Fitting an antibody to a hydrophobic patch ringed with acids

A hydrophobic patch surrounded by carboxylates asks two things of a binder: it must cover the nonpolar surface, and it must offer partners to the charges it brings out of water. This site on a bacterial DUF4253 domain-containing protein poses that problem, with valines and aromatic rings lying among aspartates and glutamates. The binder was an antibody Fv. No experiment supports the structures or binding outcomes described here; all are computed predictions.

Target sequence: MTLDEAAALLAQLSGEEVRPYATRDFGRDENPAARSVVVSLEDSFAILGQLRPKLGPGVLAFVGCTRSLAEEADKEASELVVALGDNQFDILRIAATDAVNFDMTTDDLVKKLQEYDAKYGIDIFHAETDTIQFRFEQLPEDMPAFCEDLYEFCPDIVDQGVGTVEELRQVIVESSVVYLWWD

Starting antibody: VH: QVQLVESGPEMRKPGESLKISCKTSGYLFNNFWIAWVRQLPGKGLQWMGIILPVGSVTRYHPSVQGHVTMSTDSSLTTAYLQWSSLKASDTGIYYCARPDGLLYRADAIDSWGQGTLVTVSS VL: DIQLTQSPDSLAVSLGERATINCKSSQSLLSKRKKKARLAWYQHKSGQPPKLLFFWASKRASGVSDRFSGSGSGTDFTLTIDNLQAEDVALYYCQHYLKTPNNFGQGTKLEIK

In silico complex, binder last:
Amino acid sequence: MTLDEAAALLAQLSGEEVRPYATRDFGRDENPAARSVVVSLEDSFAILGQLRPKLGPGVLAFVGCTRSLAEEADKEASELVVALGDNQFDILRIAATDAVNFDMTTDDLVKKLQEYDAKYGIDIFHAETDTIQFRFEQLPEDMPAFCEDLYEFCPDIVDQGVGTVEELRQVIVESSVVYLWWD
Amino acid sequence: QVQLVESGPEMRKPGESLKISCKTSGYLFNNFWIAWVRQLPGKGLQWMGIILPVGSVTRYHPSVQGHVTMSTDSSLTTAYLQWSSLKASDTGIYYCARPDGLLYRADAIDSWGQGTLVTVSS
Amino acid sequence: DIQLTQSPDSLAVSLGERATINCKSSQSLLSKRKKKARLAWYQHKSGQPPKLLFFWASKRASGVSDRFSGSGSGTDFTLTIDNLQAEDVALYYCQHYLKTPNNFGQGTKLEIK
């Protein structure tokens, strides 16, 4: 599937104008191999679920920037992205996701997520320059041990987030979703 | 459109229980924190705490810890604030609010309920 | 816990003049990654819910007049209202969201002189 074909599907499903994709938190670095639309956050997740089964080889889709205080819009706004790519870990490369204040590059993050994917099966559906969301196909059997490992990998989701590793476990078990964020 | 609609004014005596509600619409209820903010007579805005519906994660301001309980009902997209035993000093206006930020983040508040007046007197 | 102190507690300013409200944090509010302070400003008029004016110290919320501006560093922040109008009479609060509790400042009452 070509990028133009994926962008056409994106336009059809969203009803929105397609634009070049760019990262936002460190300046506007446009990616010529990616396109996006702006929709509500609720619509971005719903449309992603409709879009992904229709995509062919060589194209990925994910939720990009999420914001409700966006400078450019009066409403809750989010990006929905299509991009050239071979596998879900390319999503991190497209979004330029890293944890530089924790001495981790994009490749370091990809390596860790590949380990989780090999053990549990994961589906990466959201990425920004400092943010990743994935869902589990199968929750870890030892959730407390997994959450301690996750805390070591991403301290901010506890220290600036839910507060304790036990509360992290409660959220993940209920949702089957892991949200990662490095400040 | 994000909306938070609070339950109506309440009058109670000290020692009575009360549960007020905040009905939300127009966004992914489980994915955002709900904050409770109060204004007591002659006082400024006071952050009381936040609750994340997924996982029922709570953080209370120390001044209200053990005195109030926050809860949610995801099927009704509704947040609650409750007292088992009201004090006269609880008299004030209580706002529910949604901080911006997905899941584990609670950033600046962009969406507010209209406020619930709670009056506690003998 | 992080404390926010506003100054002055109240001020009166003539129509068309400039009002300046300060907020000082007991700790830096600066995000390491984004290099932005986690500070918001709110306007609170009687009988209405609070209204967000600024986030990240200096980013204007949607629908806020360009007469308002927010500025500051990691601990010292300023809300400025130029060309003061009658509708600007309100209480003004800073709030941080670096870590819980997400305390507000004590508030500043703005009146027309």
């Amino acid at each position: 599937m070509t990028l133009d074909e994926a962008a056409a599907l994106l336009a059809q499903l969203s009803g929105e104008e397609v634009r070049p994709y760019a990262t936002r938190d460190f300046g506007r670095d446009e990616n010529p191999a990616a396109r996006s639309v702006v929709v509500s956050l609720e619509d971005s997740f719903a449309i992603l679920g409709q879009l992904r089964p229709k995509l062919g080889p060589g194209v990925l889709a994910f939720v990009g920037c999420t914001r409700s205080l966006a400078e450019e819009a009066d409403k809750e706004a989010s990006e929905l992205v299509v991009a050239l790519g071979d596998n879900q870990f390319d999503i991190l490369r497209i979004a330029a996701t890293d944890a530089v204040n924790f001495d981790m590059t994009t490749d370091d993050l990809v390596k860790k997520l590949q380990e989780y994917d090999a053990k549990y099966g994961i589906d990466i559906f959201h990425a920004e320059t400092d943010t990743i969301q994935f869902r589990f196909e199968q929750l870890p059997e030892d959730m407390p041990a997994f959450c301690e490992d996750l805390y070591e990998f991403c301290p901010d989701i506890v220290d600036q987030g839910v507060g304790t590793v036990e509360e992290l476990r409660q959220v993940i078990v209920e949702s089957s979703v892991v949200y990662l964020w490095w400040d | 459109q994000v909306q938070l609609v609070e339950s109506g004014p309440e009058m109670r005596k000290p020692g009575e229980s009360l549960k007020i509600s905040c009905k939300t619409s127009g966004y992914l209820f489980n994915n955002f924190w709900i904050a409770w903010v109060r204004q007591l007579p002659g006082k400024g805005l006071q952050w009381m705490g936040i609750i994340l519906p997924v996982g029922s994660v709570t953080r209370y301001h120390p001044s209200v810890q053990g005195h109030v309980t926050m809860s949610t009902d995801s099927s009704l997209t509704t947040a609650y604030l409750q007292w088992s035993s009201l004090k006269a000093s609880d008299t004030g206006i209580y706002y529910c609010a949604r901080p911006d930020g997905l899941l584990y983040r609670a950033d600046a508040i962009d969406s507010w309920g209209q406020g619930t007046l709670v009056t506690v007197s003998s | 816990d992080i404390q926010l102190t506003q100054s002055p507690d109240s001020l009166a300013v003539s129509l068309g003049e400039r009002a300046t409200i300060n907020c000082k944090s007991s700790q830096s509010l600066l995000s390491k990654r984004k290099k932005k302070a986690r500070l918001a400003w709110y306007q609170h008029k009687s009988g209405q819910p609070p209204k967000l004016l600024f986030f990240w110290a200096s980013k204007r919320a949607s629908g806020v007049s360009d007469r308002f501006s927010g500025s500051g560093s990691g601990t010292d922040f300023t809300l400025t209202i130029d060309n003061l109008q009658a509708e600007d009479v309100a209480l003004y609060y800073c709030q941080h969201y670096l870590k819980t509790p997400n305390n507000f400042g004590q508030g500043t009452k703005l009146e027309i002189k």

Antibody residues carry H: or L: for the heavy or light chain and are numbered sequentially along each; target residues have no prefix. Each variant was built on the incumbent, the best design so far, and compared with it.

The first variant combined H:Gly55His in CDR-H2 with L:Arg33Lys in CDR-L1. The glycine backbone had hydrogen-bonded to Glu174, while the arginine paired with Asp98 and touched Thr129, Asp130 and Asp183. Predicted binding was far weaker. Lysine kept all but the Asp183 contact, and histidine kept the backbone bond while adding bonds to Gln170 and Glu174, so the contacts offer little explanation.

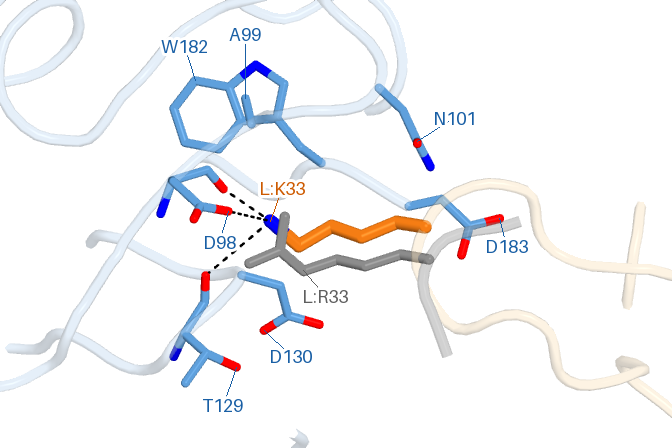
L:Arg33Lys near Asp98, Thr129 and Asp130, with the old side chain gray, the new one orange and target residues blue. In every panel, a dashed line is a polar contact in that particular model; the text counts only contacts that most of the models share.

H:Gly55Asp came with L:Ser31Gly, which removed a hydroxyl bonded to Asp183. The variant ranked far worse. The new glycine held no lasting contact, and the aspartate lay against Val171 and Glu174. Crowding two acids together could be costly, though the lost serine bond may also have mattered.

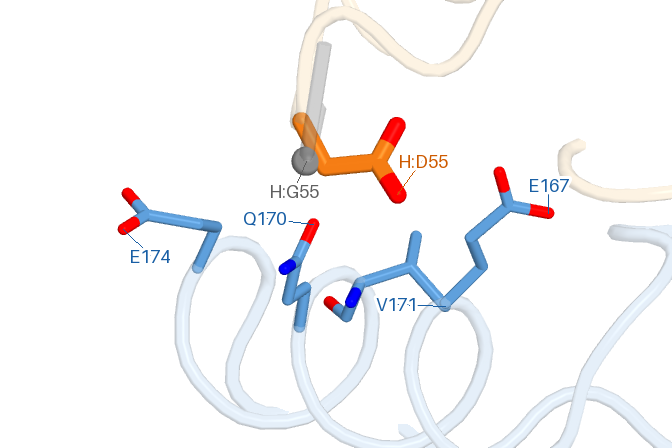
H:Gly55Asp with Glu167, Gln170, Val171 and Glu174.

H:Leu28Gly removed a CDR-H1 side chain that rested on Leu41, Glu42 and Phe45. It was predicted to be tolerated, but was not kept. Glycine made a backbone hydrogen bond to Glu42, which may have offset the lost packing.

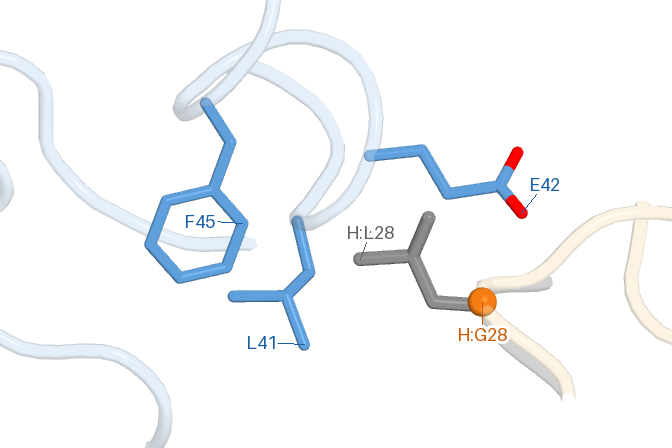
H:Leu28Gly with Leu41, Glu42 and Phe45.

In CDR-H3, H:Tyr104Leu replaced a ring nestled among Ile157, Val162, Leu168, Val171 and Tyr179. Predicted binding was about the same, and tyrosine stayed. Leucine still reached Ile157, Val162 and Tyr179, suggesting that a smaller hydrophobic group can cover enough of this patch.

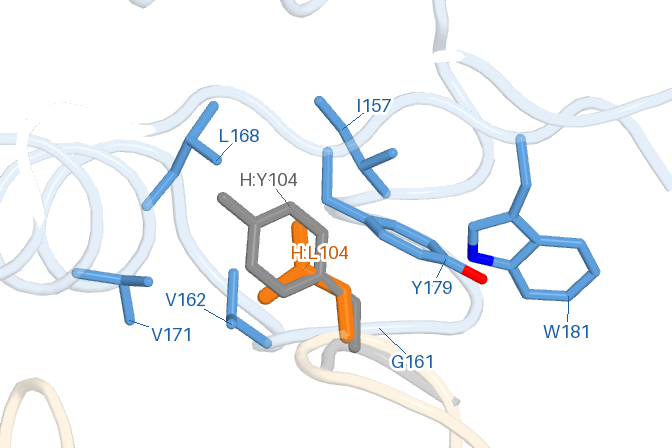
H:Tyr104Leu with Ile157, Val162, Leu168, Val171 and Tyr179.

Next door, H:Arg105Phe exchanged an arginine that lay against Tyr179 and Trp181. The ranking hardly moved, so arginine remained. Phenylalanine kept both aromatic neighbors and extended to Asp156, Ile157, Gln160 and Gly161. Either flat group can plausibly lie against these rings, and the wider footprint brought no evident benefit.

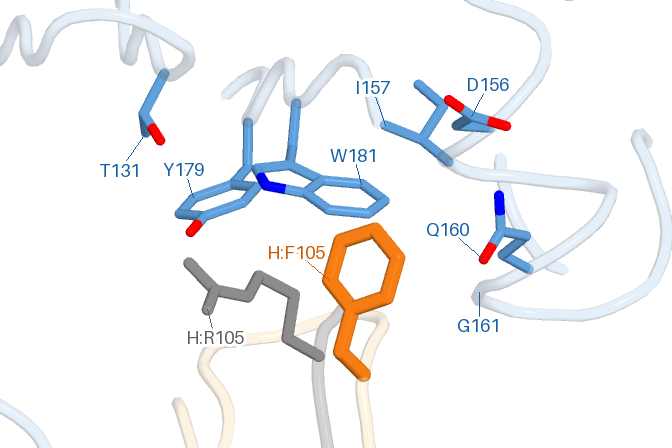
H:Arg105Phe with Ile157, Gln160, Tyr179 and Trp181.

H:Ala106Asn changed a CDR-H3 residue with no persistent target contact, while L:Lys34His replaced a CDR-L1 lysine salt-bridged to Asp130. The pair was predicted to improve binding and became the incumbent. Asparagine also stayed off the target, histidine hydrogen-bonded to Asp130, and H:Arg105 gained a salt bridge to that same aspartate. This rearrangement may have helped, but neither mutation was tested alone.

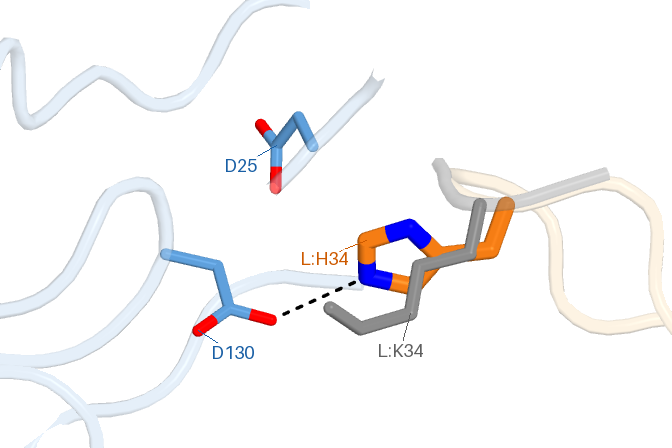
L:Lys34His with Asp25 and Asp130.

L:Thr100Met altered a CDR-L3 position that had no regular partner on the target. It brought a predicted gain and was carried forward. Methionine only grazed Gly161, but elsewhere H:Leu52 met Val171, H:Tyr104 met Trp181 and H:Arg105 met Arg67, while a few other contacts lapsed. The benefit may have been indirect, arising from how neighboring loops settled.

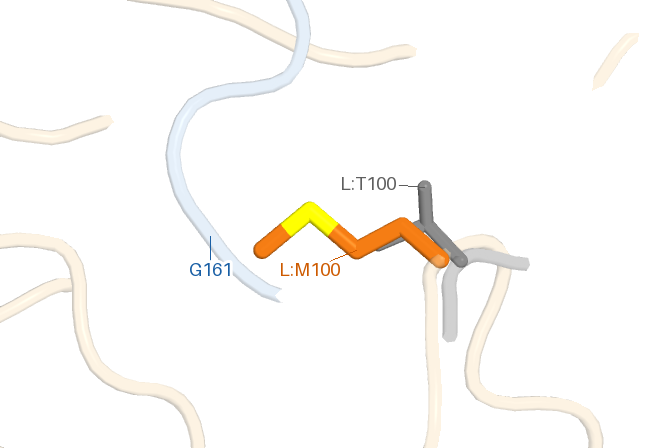
L:Thr100Met with Gly161.

H:Leu52Trp and H:Gly55Pro together changed the CDR-H2 leucine resting on Val171 and the glycine bonded to Glu174. The predicted loss was large. Tryptophan scarcely reached Val171, and proline pressed against Gln170, Val171 and Glu174 without the backbone bond. Added bulk or a stiffer backbone may have displaced the loop.

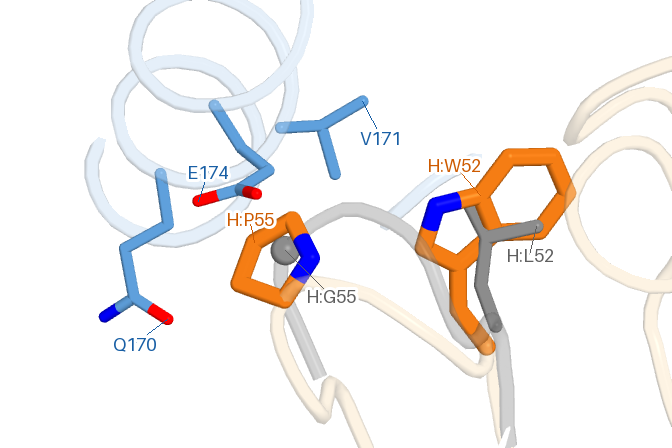
H:Gly55Pro and H:Leu52Trp with Gln170, Val171 and Glu174.

H:Gly55Gln changed the same glycine beside Glu174, with no accompanying mutation. It ranked far worse. The complex could not be modelled reliably, so no new contacts can be assigned, but changing this position alone was enough for a large predicted loss.

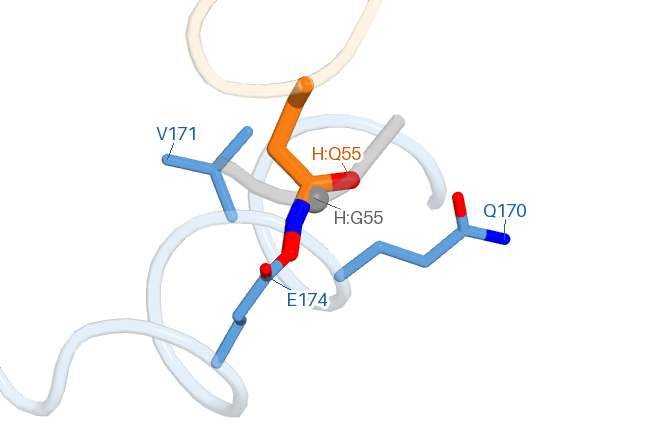
H:Gly55Gln with Gln170, Val171 and Glu174.

H:Arg98Lys, in CDR-H3, replaced the salt-bridge partner of Glu76, and L:Ser31Leu replaced the serine bonded to Asp183. Predicted binding was weaker. Lysine made no stable contact despite keeping the charge, and leucine merely brushed Gln160. Losing either polar link could account for the result.

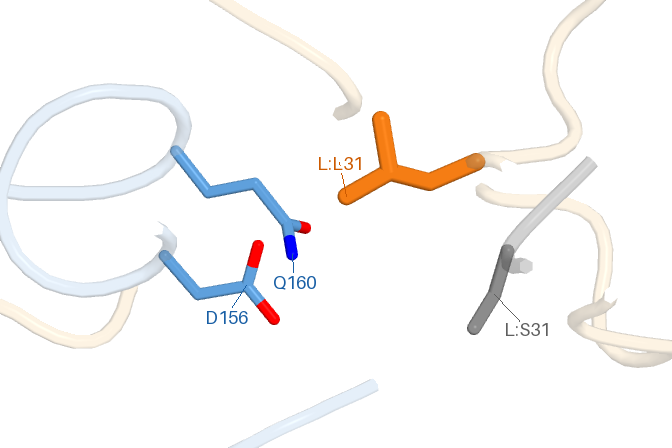
L:Ser31Leu with Asp156 and Gln160, the old binder overlaid on the new pose.

H:Gly55Tyr put an aromatic ring on the residue whose backbone met Glu174. This was predicted to be severely damaging. The antibody took a different pose, with tyrosine bonded to Gln133 and lying against Ser175 and Val177. Presumably the original arrangement could not accommodate it.

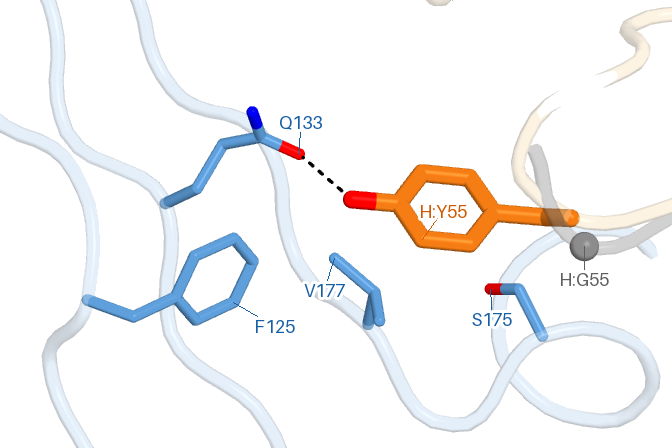
H:Gly55Tyr with Gln133, Ser175 and Val177, the old binder overlaid on the new pose.

L:Lys32Arg changed a CDR-L1 residue that bonded to Asp183 through its backbone. Predicted binding was essentially unchanged, and lysine was retained. Arginine preserved that bond and added one to the backbone of Asn101. The neutral result fits a position whose main contribution does not depend on the side chain.

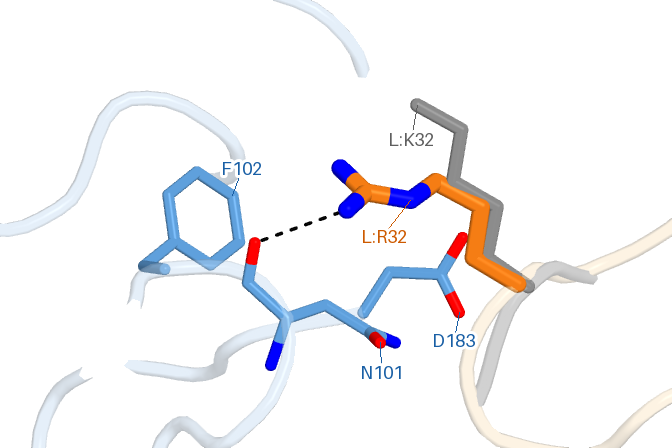
L:Lys32Arg with Asn101, Phe102 and Asp183.

H:Val54Asn was paired with H:Arg105Asn. The CDR-H2 valine had touched Glu174 and Ser175; the arginine by now bridged to Asp130, bonded to Thr131 and Tyr179, and lay against Arg67 and Trp181. The variant ranked worse. H:Asn54 made only glancing contacts, while H:Asn105 kept Tyr179 and Trp181 but lost the rest. Because phenylalanine had earlier been tolerated there, lost charge is an uncertain explanation, and the valine's packing may have counted too.

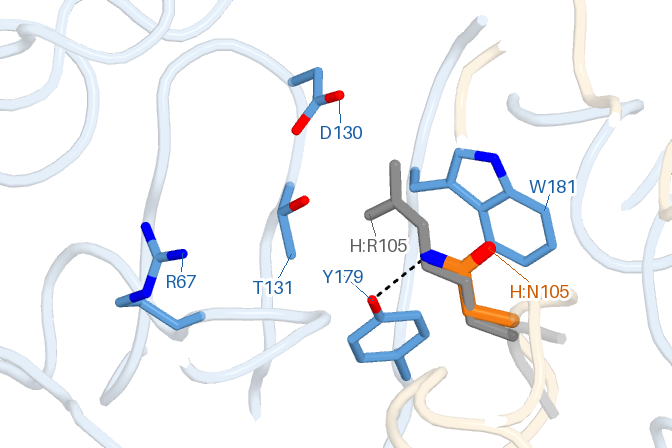
H:Arg105Asn with Arg67, Asp130, Thr131, Tyr179 and Trp181.

H:Leu52Trp, at the Val171 contact, was then combined with L:Phe55Met, at a framework residue lightly touching Ala70. The pair was predicted to impair binding sharply. Tryptophan still met Val171 and methionine had no lasting contact, while H:Gly55 lost its bond to Glu174 and H:Val57 left Val162. The larger ring may have pushed CDR-H2 out of place, although it was never tested alone.

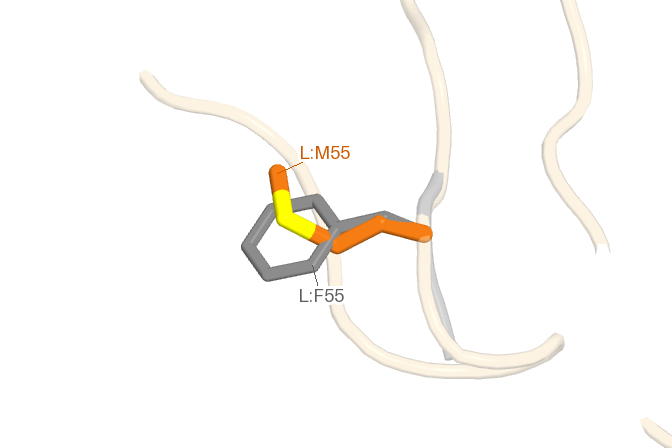
L:Phe55Met, with the old binder overlaid on the new pose and no target residue near enough to draw.

H:Leu102Asp introduced a charge where a CDR-H3 leucine lay against Tyr179. Predicted binding was much weaker. Aspartate bonded to Thr66 instead, and H:Tyr104 lost its bond to the Tyr179 backbone. A single hydrogen bond probably could not repay both the lost packing and the cost of taking a carboxylate out of water.

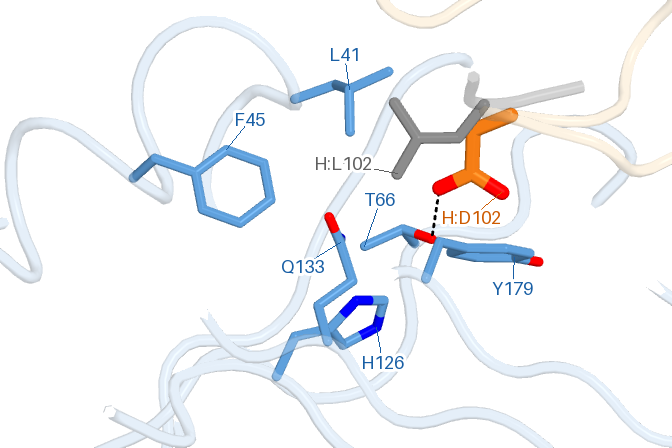
H:Leu102Asp with Thr66, Gln133 and Tyr179.

H:Gly55Phe, at the Glu174 contact, came with H:Asp100Pro, which removed a CDR-H3 acid sitting close to Glu76. The variant ranked far worse. The pose shifted, with phenylalanine against Val171 and proline against Leu69. Any relief of charge repulsion was apparently outweighed, and the other glycine replacements make H:Phe55 a likely contributor.

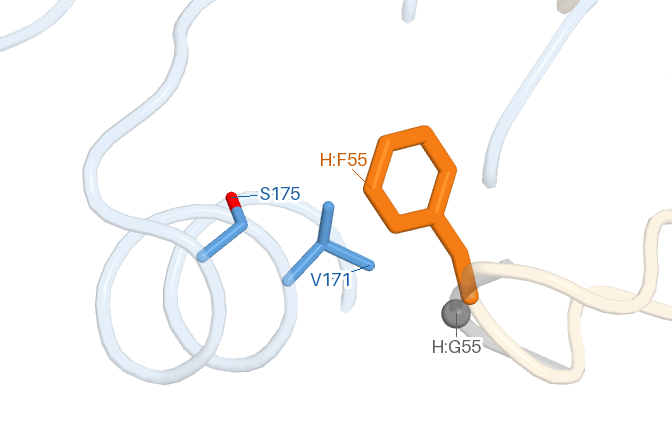
H:Gly55Phe with Val171 and Ser175, the old binder overlaid on the new pose.

H:Gly55Pro was also tried by itself at the glycine bonded to Glu174. It gave a large predicted loss. Proline touched Val171, but the backbone bond disappeared, as did the contacts of H:Leu52 with Val171 and H:Val54 with Glu174. Since even histidine, which kept the bond, belonged to a much poorer variant, this loop may need glycine's small size or its backbone freedom.

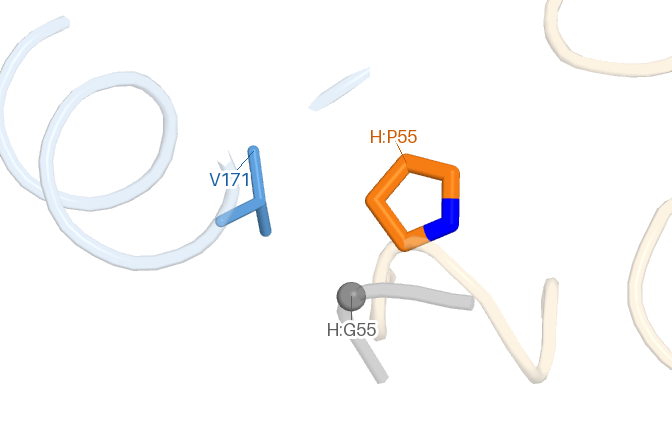
H:Gly55Pro with Val171, the old binder overlaid on the new pose.

The best design overall carried H:Ala106Asn, L:Lys34His and L:Thr100Met. It ranked better than the starting antibody, and its interface was predicted with confidence.

Final antibody: VH: QVQLVESGPEMRKPGESLKISCKTSGYLFNNFWIAWVRQLPGKGLQWMGIILPVGSVTRYHPSVQGHVTMSTDSSLTTAYLQWSSLKASDTGIYYCARPDGLLYRNDAIDSWGQGTLVTVSS VL: DIQLTQSPDSLAVSLGERATINCKSSQSLLSKRHKKARLAWYQHKSGQPPKLLFFWASKRASGVSDRFSGSGSGTDFTLTIDNLQAEDVALYYCQHYLKMPNNFGQGTKLEIK

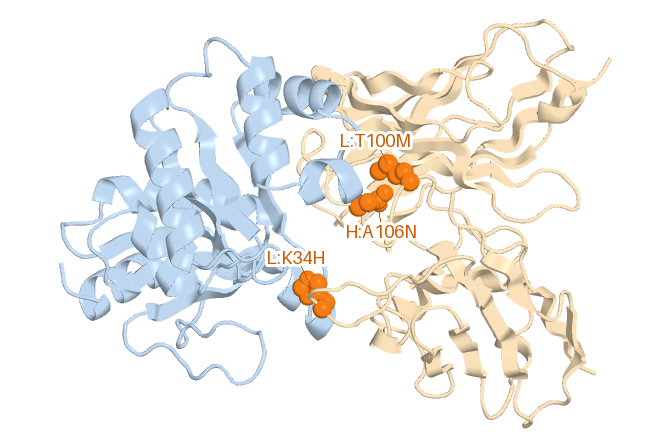
The final complex, with the target pale blue, the binder pale orange and side chains that differ from the start as orange spheres.

The predictions favor a hydrophobic CDR-H3 over Tyr179 and its neighbors, with leucine at H:102, tyrosine or leucine at H:104, and arginine or, at least in the starting design, phenylalanine at H:105. Beside Val171 and Glu174 they strongly favor glycine at H:55 and, less certainly, modest nonpolar side chains at H:52 and H:54. Around the acidic rim, the best model paired H:Arg59 with Glu167, H:Arg98 with Glu76, L:Arg33 with Asp98 and L:Ser31 with Asp183, though none of these was tested in isolation. Methionine was favored at L:100, as was L:His34 together with H:Asn106, while H:28 and L:32 showed some latitude. The changes to avoid are replacing H:Gly55, placing an acid at H:102 and, probably, enlarging H:52. Extra contacts alone were no sign of stronger predicted binding.